# Shaping a minibinder for ribosomal protein bL17

The target is bL17, a protein of the large subunit of the bacterial ribosome.

Target sequence: MARRQLGRTATHRKALIHNQVTDLLRHDRIVTTEAKAKEMRPVAERVITLGKRGDGLARRRAGAVLTDRDVLRRLFAEVAPRFRDRPGGYTRIVKLGPRLGDGARMAQIELVEGPAGEAIIEPAEAGDDASGGNADAAAKEDA

The site lies mostly on the target's strands, with contributions from a helix and a loop. The binder is a helical miniprotein of 73 residues.

Starting binder: PEGETEEEKRRRTEFQLRLGWNFLQLLGKYGMSEDEVARKAQELFLEAEEMSFKEFVRELGRILIDFLKSISQ

The predicted pose of the binder on its target:
Amino acid sequence: MARRQLGRTATHRKALIHNQVTDLLRHDRIVTTEAKAKEMRPVAERVITLGKRGDGLARRRAGAVLTDRDVLRRLFAEVAPRFRDRPGGYTRIVKLGPRLGDGARMAQIELVEGPAGEAIIEPAEAGDDASGGNADAAAKEDA
Amino acid sequence: PEGETEEEKRRRTEFQLRLGWNFLQLLGKYGMSEDEVARKAQELFLEAEEMSFKEFVRELGRILIDFLKSISQ
Repeated sequence: MARRQLGRTATHRKALIHNQVTDLLRHDRIVTTEAKAKEMRPVAERVITLGKRGDGLARRRAGAVLTDRDVLRRLFAEVAPRFRDRPGGYTRIVKLGPRLGDGARMAQIELVEGPAGEAIIEPAEAGDDASGGNADAAAKEDA
Repeated sequence: PEGETEEEKRRRTEFQLRLGWNFLQLLGKYGMSEDEVARKAQELFLEAEEMSFKEFVRELGRILIDFLKSISQ
């Protein structure tokens, strides 16, 4: 029954959610369990709403969630501008099915708007980061 | 792909994700480690939106061939 899933402490669960939100904003999409995707979704959307405000208080509050300064910068400079004209519903969950091993229901959570910025002079560096990034980190996070 | 609406792109990508996930789970059943399955899934899915369905299936085929070579040696 679902009760065994609650063996984690509230502090552990909060830290896990914060890391997942950080990874979502880093990569625009992540694969995780359906339960974790649903739990992190309101946190991710709140952080994006903070990114749309752009003031110092919003930045401090978003920084309490996001564990990486570069991702925090990305939120305000790149991610939030995509959603300027959208009042809400910034994420989508795609159900994938059970994984082998424990049979956990898996899903991809993703941002509904992709990068809107123009490549100006250095498209190759952006491409390299996008293609090779965080396989090791994704493997750690997604187990 | 050329001429694809945003809705068509979304539907294609979602189908690609489900197909790729089930395919990689099958390879896991035949011996690909759970860590490698997860790594391949993340890499493949980051690029899925930019692939036509034909390109995506071709990439699955490449993954299958490489896997079969690894277990036959």

All structures and binding outcomes described here come from computation, and none has been measured. Each round makes replacements in the reference, meaning the best binder so far, and is judged against it. The starting design is the initial reference, and the model cannot place it reliably on the target.

## Along the binder's first two helices

Q: What happens with Glu14Met and Leu17Phe, both in helix 1?

A: Predicted affinity decreases. The pair removes a charge and adds hydrophobic bulk, but neither version has a dependable placement, so contacts cannot explain the result.

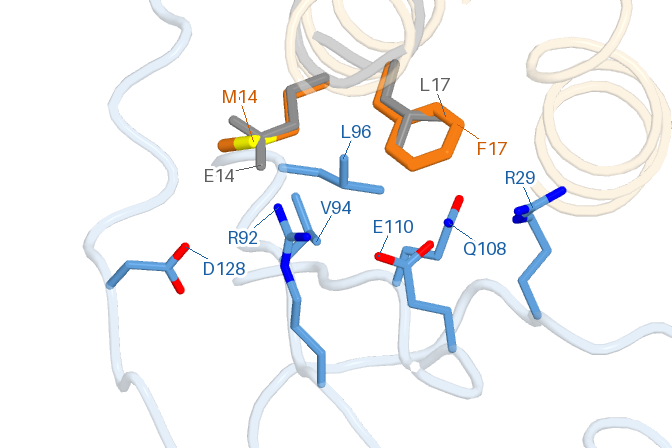
Glu14Met and Leu17Phe near target Val94, Leu96 and Gln108, with the old binder laid onto the new pose, old side chains gray, new ones orange and target residues blue. Throughout, dashed lines are the polar contacts of just the one model drawn; only those that persist from model to model count as bonds in the text.

Q: How does Trp21Leu in helix 1 fare alone?

A: It underperforms in silico. Leucine lacks tryptophan's broad ring and its hydrogen-bond donor. Either might matter, though both poses are too uncertain to tell.

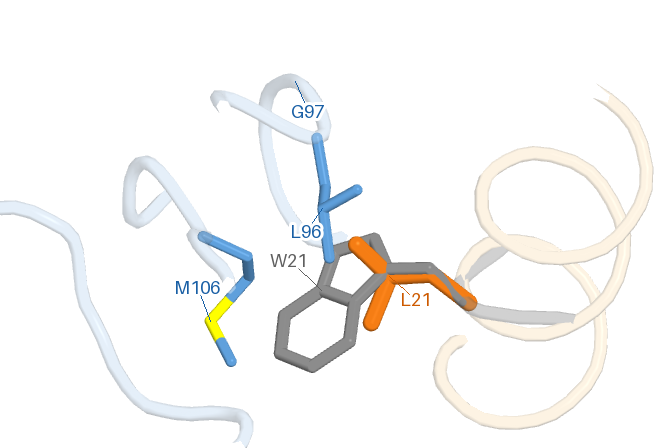
Trp21Leu near target Leu96, Gly97 and Met106, with the old binder overlaid on the new pose.

Q: What about Arg18Leu in helix 1 with Phe45Leu in helix 2?

A: This is a predicted loss. A positive charge and an aromatic ring disappear together, and without a trustworthy pose neither can be blamed.

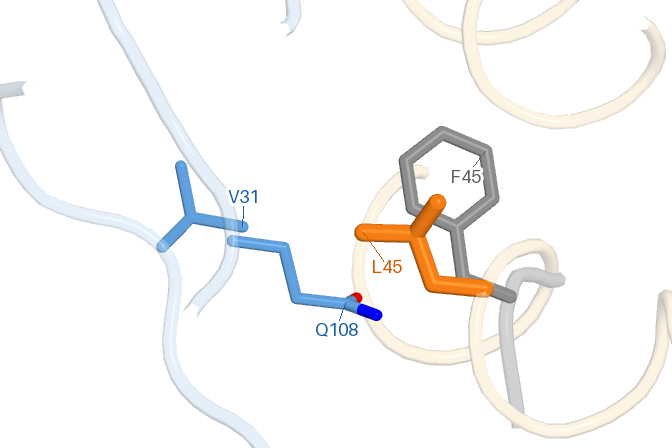
Phe45Leu near target Val31 and Gln108, with the old binder overlaid on the new pose.

Q: What do Gln42Arg and Phe45Ser do in helix 2?

A: Predicted binding is weaker, and the placement stays unresolved. Both pairs that remove Phe45 fare worse, which hints that its ring is useful, but each includes another replacement.

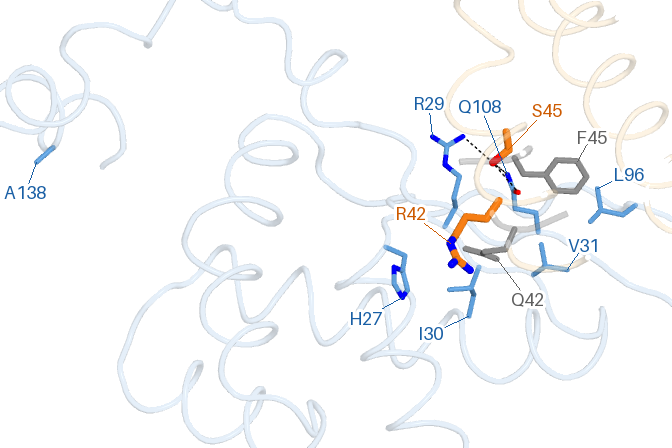
Gln42Arg and Phe45Ser with target Arg29, Val31 and Leu96.

Q: How do Glu14Val in helix 1 and Glu49Gln in helix 2 compare?

A: Predicted affinity is about unchanged. Unlike the reference, this variant has readable contacts: Val14 grazes target Val94, and Gln49 hydrogen-bonds to target Arg29. They bring no clear advantage, so the pair is not kept.

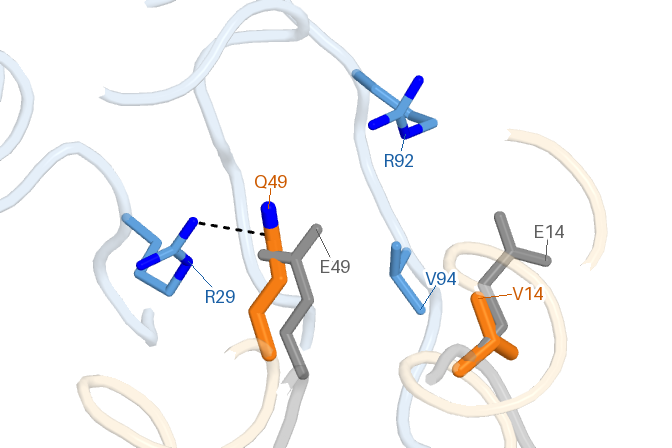
Glu14Val and Glu49Gln with target Arg29, Arg92 and Val94.

Q: What follows from Trp21Tyr in helix 1?

A: The variant is less likely to bind, by the model. There are no reliable contacts to compare, but since leucine also falls short, the position appears to prefer tryptophan's larger double ring.

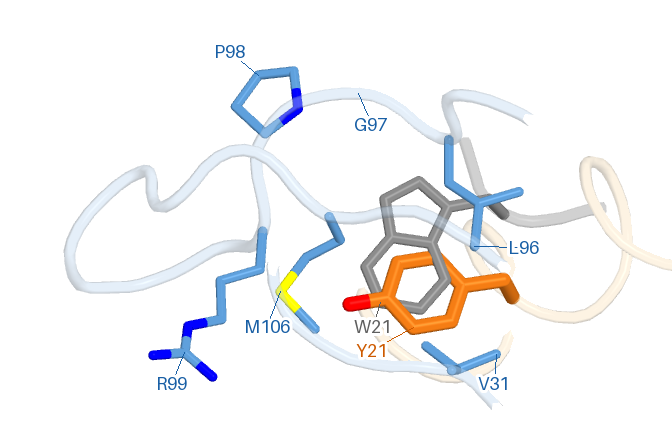
Trp21Tyr with target Leu96, Pro98, Arg99 and Met106.

Q: And Gln25Ala in helix 1 with Leu46Ile in helix 2?

A: The pair underperforms in silico. Alanine drops a polar group, and isoleucine generally suits helices less well than leucine. With both poses uncertain, these are only possible causes.

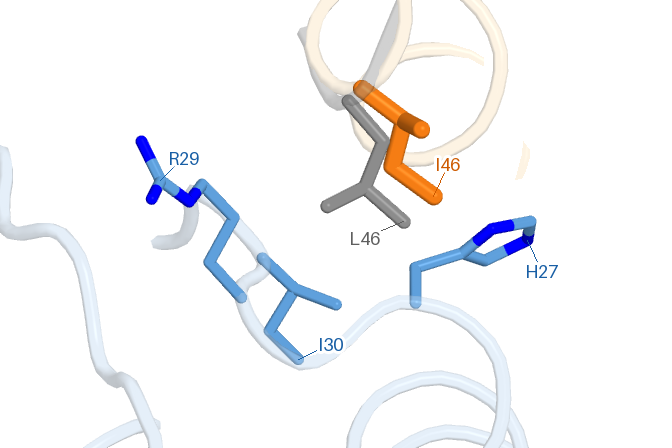
Leu46Ile near target His27, Arg29 and Ile30, with the old binder overlaid on the new pose.

Q: What comes of Gly28Ile in helix 1 with Glu49Asp in helix 2?

A: A predicted loss follows. One position gains a branched side chain while the other keeps its charge on a shorter arm. No settled pose shows which matters.

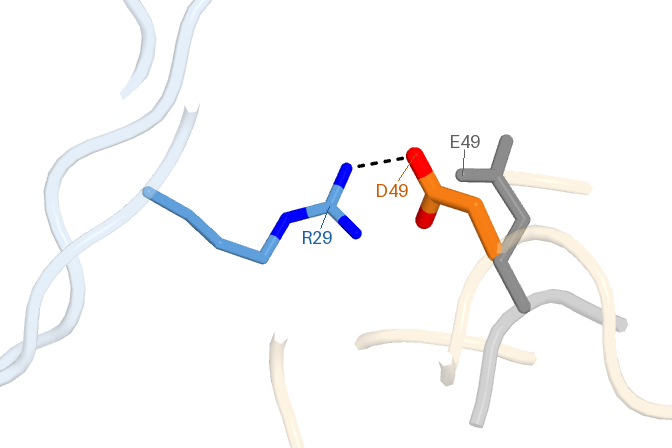
Glu49Asp with target Arg29.

Q: How do Leu17Val in helix 1 and Glu34Asp in helix 2 perform?

A: Predicted affinity decreases. Both replacements shorten a side chain while preserving its character, so reach may matter, although no dependable contacts confirm this.

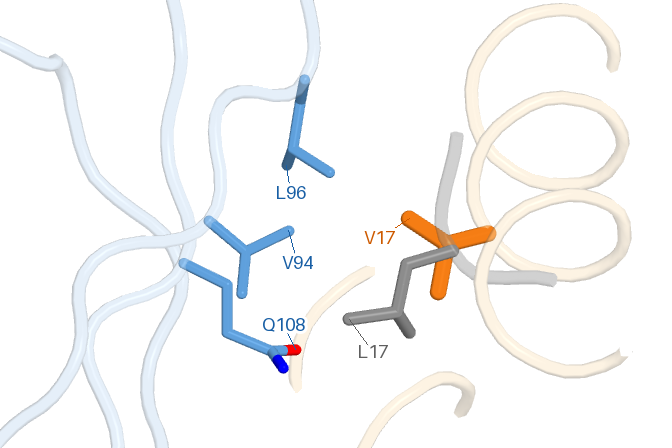
Leu17Val with target Val94, Leu96 and Gln108.

Q: What is the effect of Arg18Asp in helix 1 with Ala38Tyr in helix 2?

A: Predicted binding is weaker. A charge reversal arrives with a bulky ring, and the uncertain placement explains neither. The starting design remains the reference.

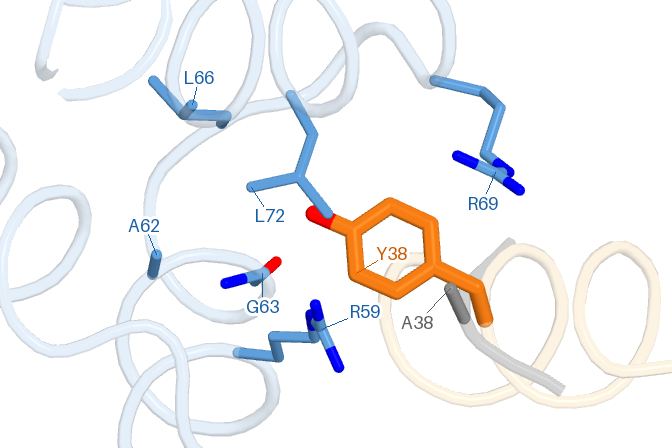
Ala38Tyr near target Arg59, Ala62 and Leu66, with the old binder overlaid on the new pose.

## The middle of helix 2

Q: What happens when Gln42Asn is combined with Leu46Arg?

A: The result is a large predicted gain, and both replacements enter the reference. The previously unplaced binder now has a defined pose. Asn42 hydrogen-bonds to target Arg29 and the backbone of target Ala119, and rests against target Glu118 and Ala119. Arg46 touches target Ala116 and forms a salt bridge with target Glu118, which leucine could not do. These polar contacts plausibly anchor the helix, but the round does not separate the two replacements.

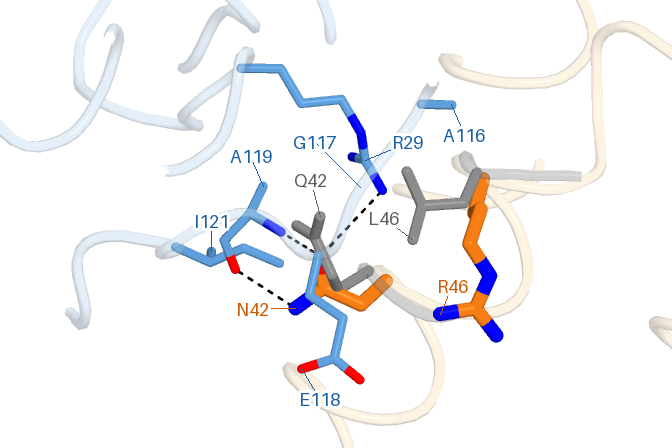
Gln42Asn and Leu46Arg near target Arg29, Glu118 and Ala119, with the old binder overlaid on the new pose.

Q: What if Asn42Gln restores glutamine, alongside Phe15Glu in helix 1?

A: Predicted binding stays about level, and the reference stands. Position 15 has no persistent target contact in either form. Gln42 loses the bonds to target Arg29, but keeps the one to Ala119 and reaches Ile121. Elsewhere, binder Phe45 meets target Val31 while binder Leu17 leaves target Val94. These exchanges may cancel out, and asparagine seems dispensable in this setting.

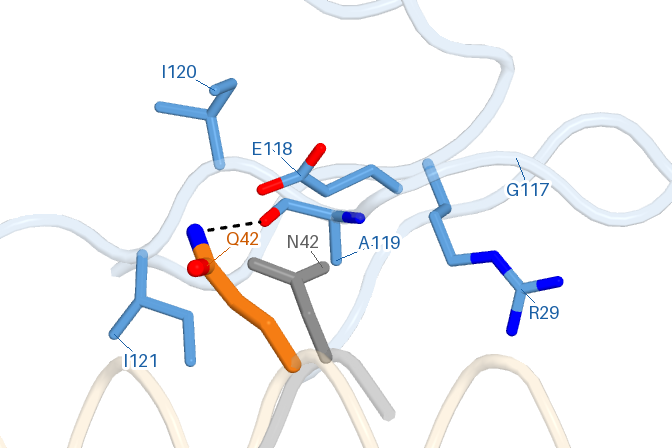
Asn42Gln with target Arg29, Glu118, Ala119 and Ile121.

## Helix 1 and the target's strands

Q: What does Glu7Lys do, early in helix 1?

A: It outperforms the reference in silico and is carried forward. Neither side chain holds a lasting contact with the target, so direct contacts do not explain the gain. An altered charge balance within the binder is one possibility.

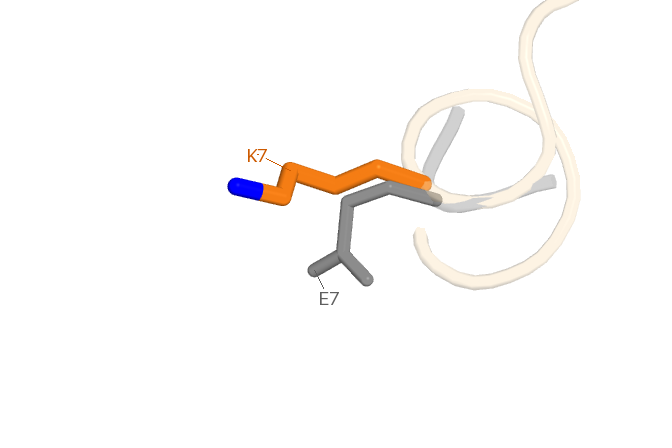
Glu7Lys, with the old binder overlaid on the new pose and no target residue close enough to draw.

Q: How do Leu17Lys and Lys29Phe fare in helix 1?

A: Predicted affinity decreases sharply. In the reference, Leu17 brushes target Leu96 and Gln108, and Lys29 lies against target Leu100. The variant can no longer be placed with confidence. A charge beside a partly hydrophobic surface may be costly, though Phe29 could contribute too.

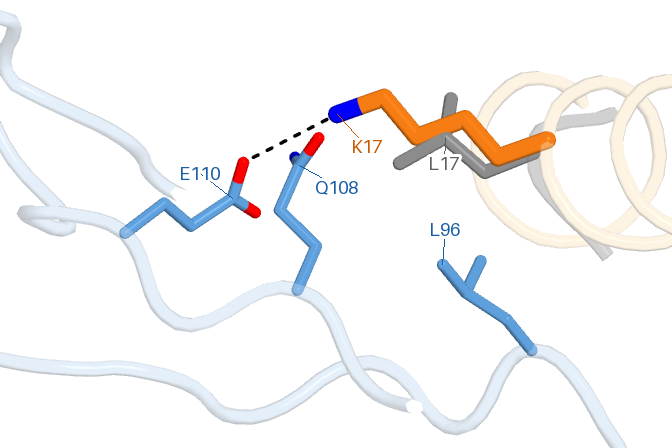
Leu17Lys with target Leu96, Gln108 and Glu110.

Q: What if Leu17Lys is paired with its neighbor Arg18Lys instead?

A: Predicted binding is again far weaker. Lys17 trades leucine's light contacts for a salt bridge with target Glu110, but also sits near the like charge of target Arg29. Position 18 moves from target Leu96 to Val94 and Lys95, and binder Trp21 loses its hydrogen bond to the backbone of target Pro98. Lys17 is common to both large losses, making it the likeliest cause, though it is never tested alone. A new salt bridge need not improve a design.

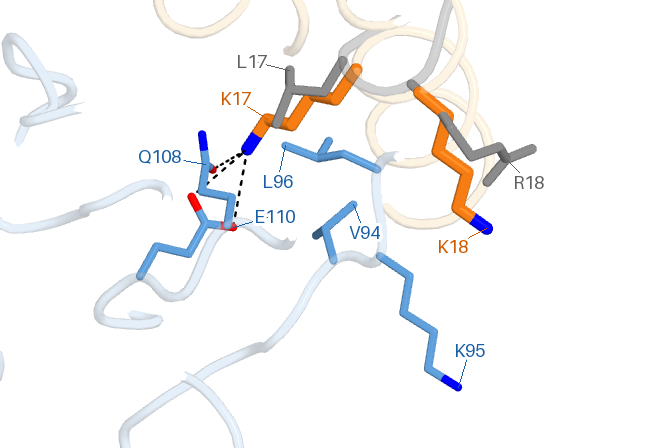
Leu17Lys and Arg18Lys with target Val94, Lys95, Leu96 and Glu110.

## Across the two-helix face

Q: What comes of Asn22Lys in helix 1 with Asn42Gln in helix 2?

A: The variant is less likely to bind, by the model. Asn22 hydrogen-bonds to the backbone of target Leu96, whereas Lys22 finds no steady partner. Gln42 bonds to the backbone of target Arg29 but gives up Glu118 and Ala119. The pose shifts, and despite new contacts elsewhere, binder Trp21 loses target Gly97 and Ile121. Because glutamine at 42 is tolerated in an earlier round, Lys22 is the more plausible cause.

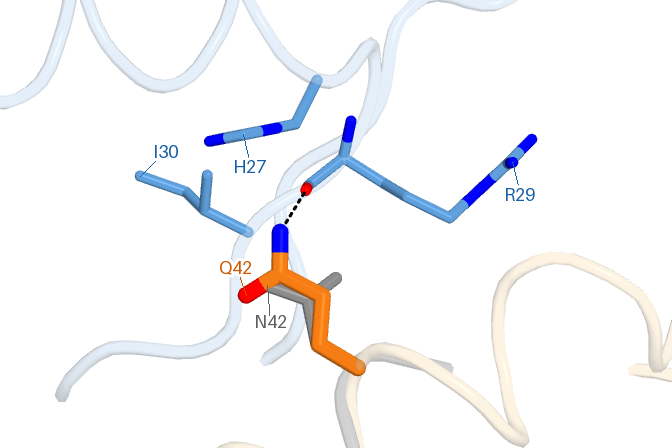
Asn42Gln near target His27, Arg29 and Ile30, with the old binder overlaid on the new pose.

Q: How do Gly28Ala in helix 1 and Ala38Met in helix 2 perform?

A: Predicted affinity increases, and both join the reference. Ala28 rests against target Leu100, which glycine only skims. Where Ala38 just reaches target Ile121, Met38 settles onto target Val31 and Met106. Both replacements plausibly improve the hydrophobic fit, though their shares are unknown.

The pose also shifts. Binder Glu34 gains a salt bridge with target Arg99, while binder Arg18 and Asn42 bond to the backbones of target Lys95 and Val31, respectively. In exchange, Arg18 leaves target Leu96, and binder Trp21 loses its contact with target Val31 and its bond to Gly97.

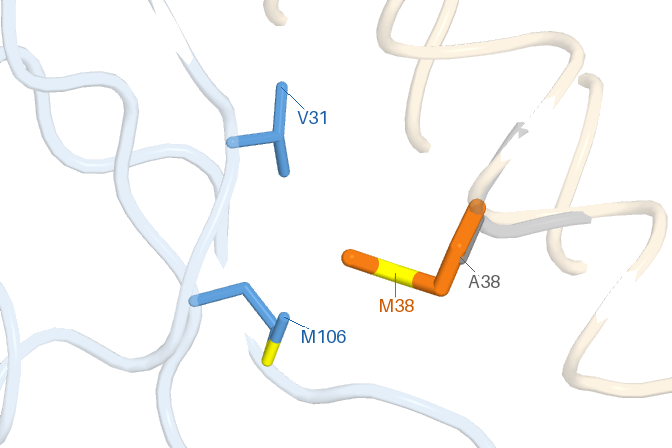
Ala38Met near target Val31 and Met106, with the old binder overlaid on the new pose.

Q: What about Trp21Phe with Ala28Ile, both in helix 1?

A: The pair underperforms in silico and is not kept. Phe21 still touches target Leu96, Arg99 and Met106, but loses Gly97 and, lacking a ring NH, the hydrogen bond to the Pro98 backbone. Ile28 contacts target Leu100, as alanine does. Binder Gln25 picks up contacts with target Pro98 and Leu100, while binder Arg10 loses its salt bridge with target Glu110. Losing tryptophan is a likely cause given the earlier single replacements, although Ile28 also appears in another losing pair.

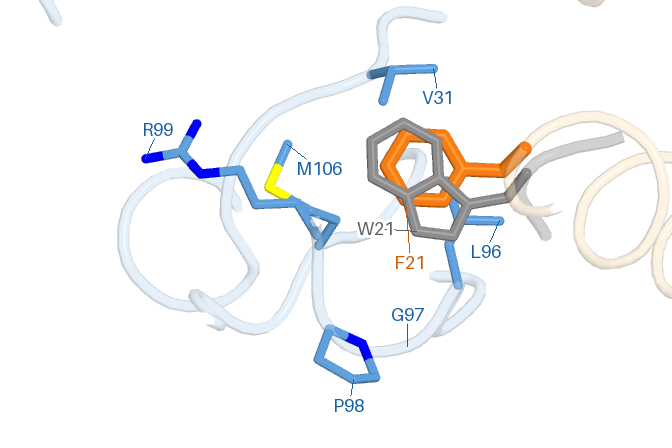
Trp21Phe with target Leu96, Gly97, Pro98, Arg99 and Met106.

## The whole interface

The best design carries Glu7Lys, Gly28Ala, Ala38Met, Gln42Asn and Leu46Arg. Its predicted binding is far stronger than that of the starting design, and its interface is modelled with confidence.

Final binder: PEGETEKEKRRRTEFQLRLGWNFLQLLAKYGMSEDEVMRKANELFREAEEMSFKEFVRELGRILIDFLKSISQ

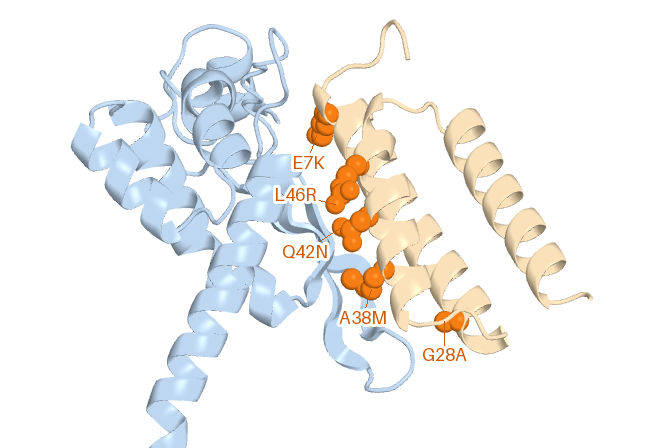
The final complex, with the target pale blue, the binder pale orange and side chains that differ from the start as orange spheres.

The predictions favor a hydrophobic center laid across the target's strands. Tryptophan at binder position 21 has the best support, covering target Leu96, Gly97, Arg99 and Met106 while bonding to the Pro98 backbone. Evidence from paired replacements points to nonpolar side chains around it: Leu17 against target Val94, Met38 and Phe45 against target Val31, and a small alanine at 28 against target Leu100.

Around that center, the favored design matches charges, pairing binder Arg10, Glu34 and Glu49 with target Glu110, Arg99 and Arg29, respectively. Binder Arg18, Gln25 and Asn42 hydrogen-bond to the target's backbone. Binder Arg46 ends up beside target His27 and Arg29, so its earlier salt bridge appears unnecessary in this pose. Lysine is preferred to glutamate at binder position 7 despite making no steady contact.

The predictions argue against smaller side chains at binder position 21. Less directly, they also disfavor lysine at 17 or 22, isoleucine at 28 and removal of the aromatic ring at 45.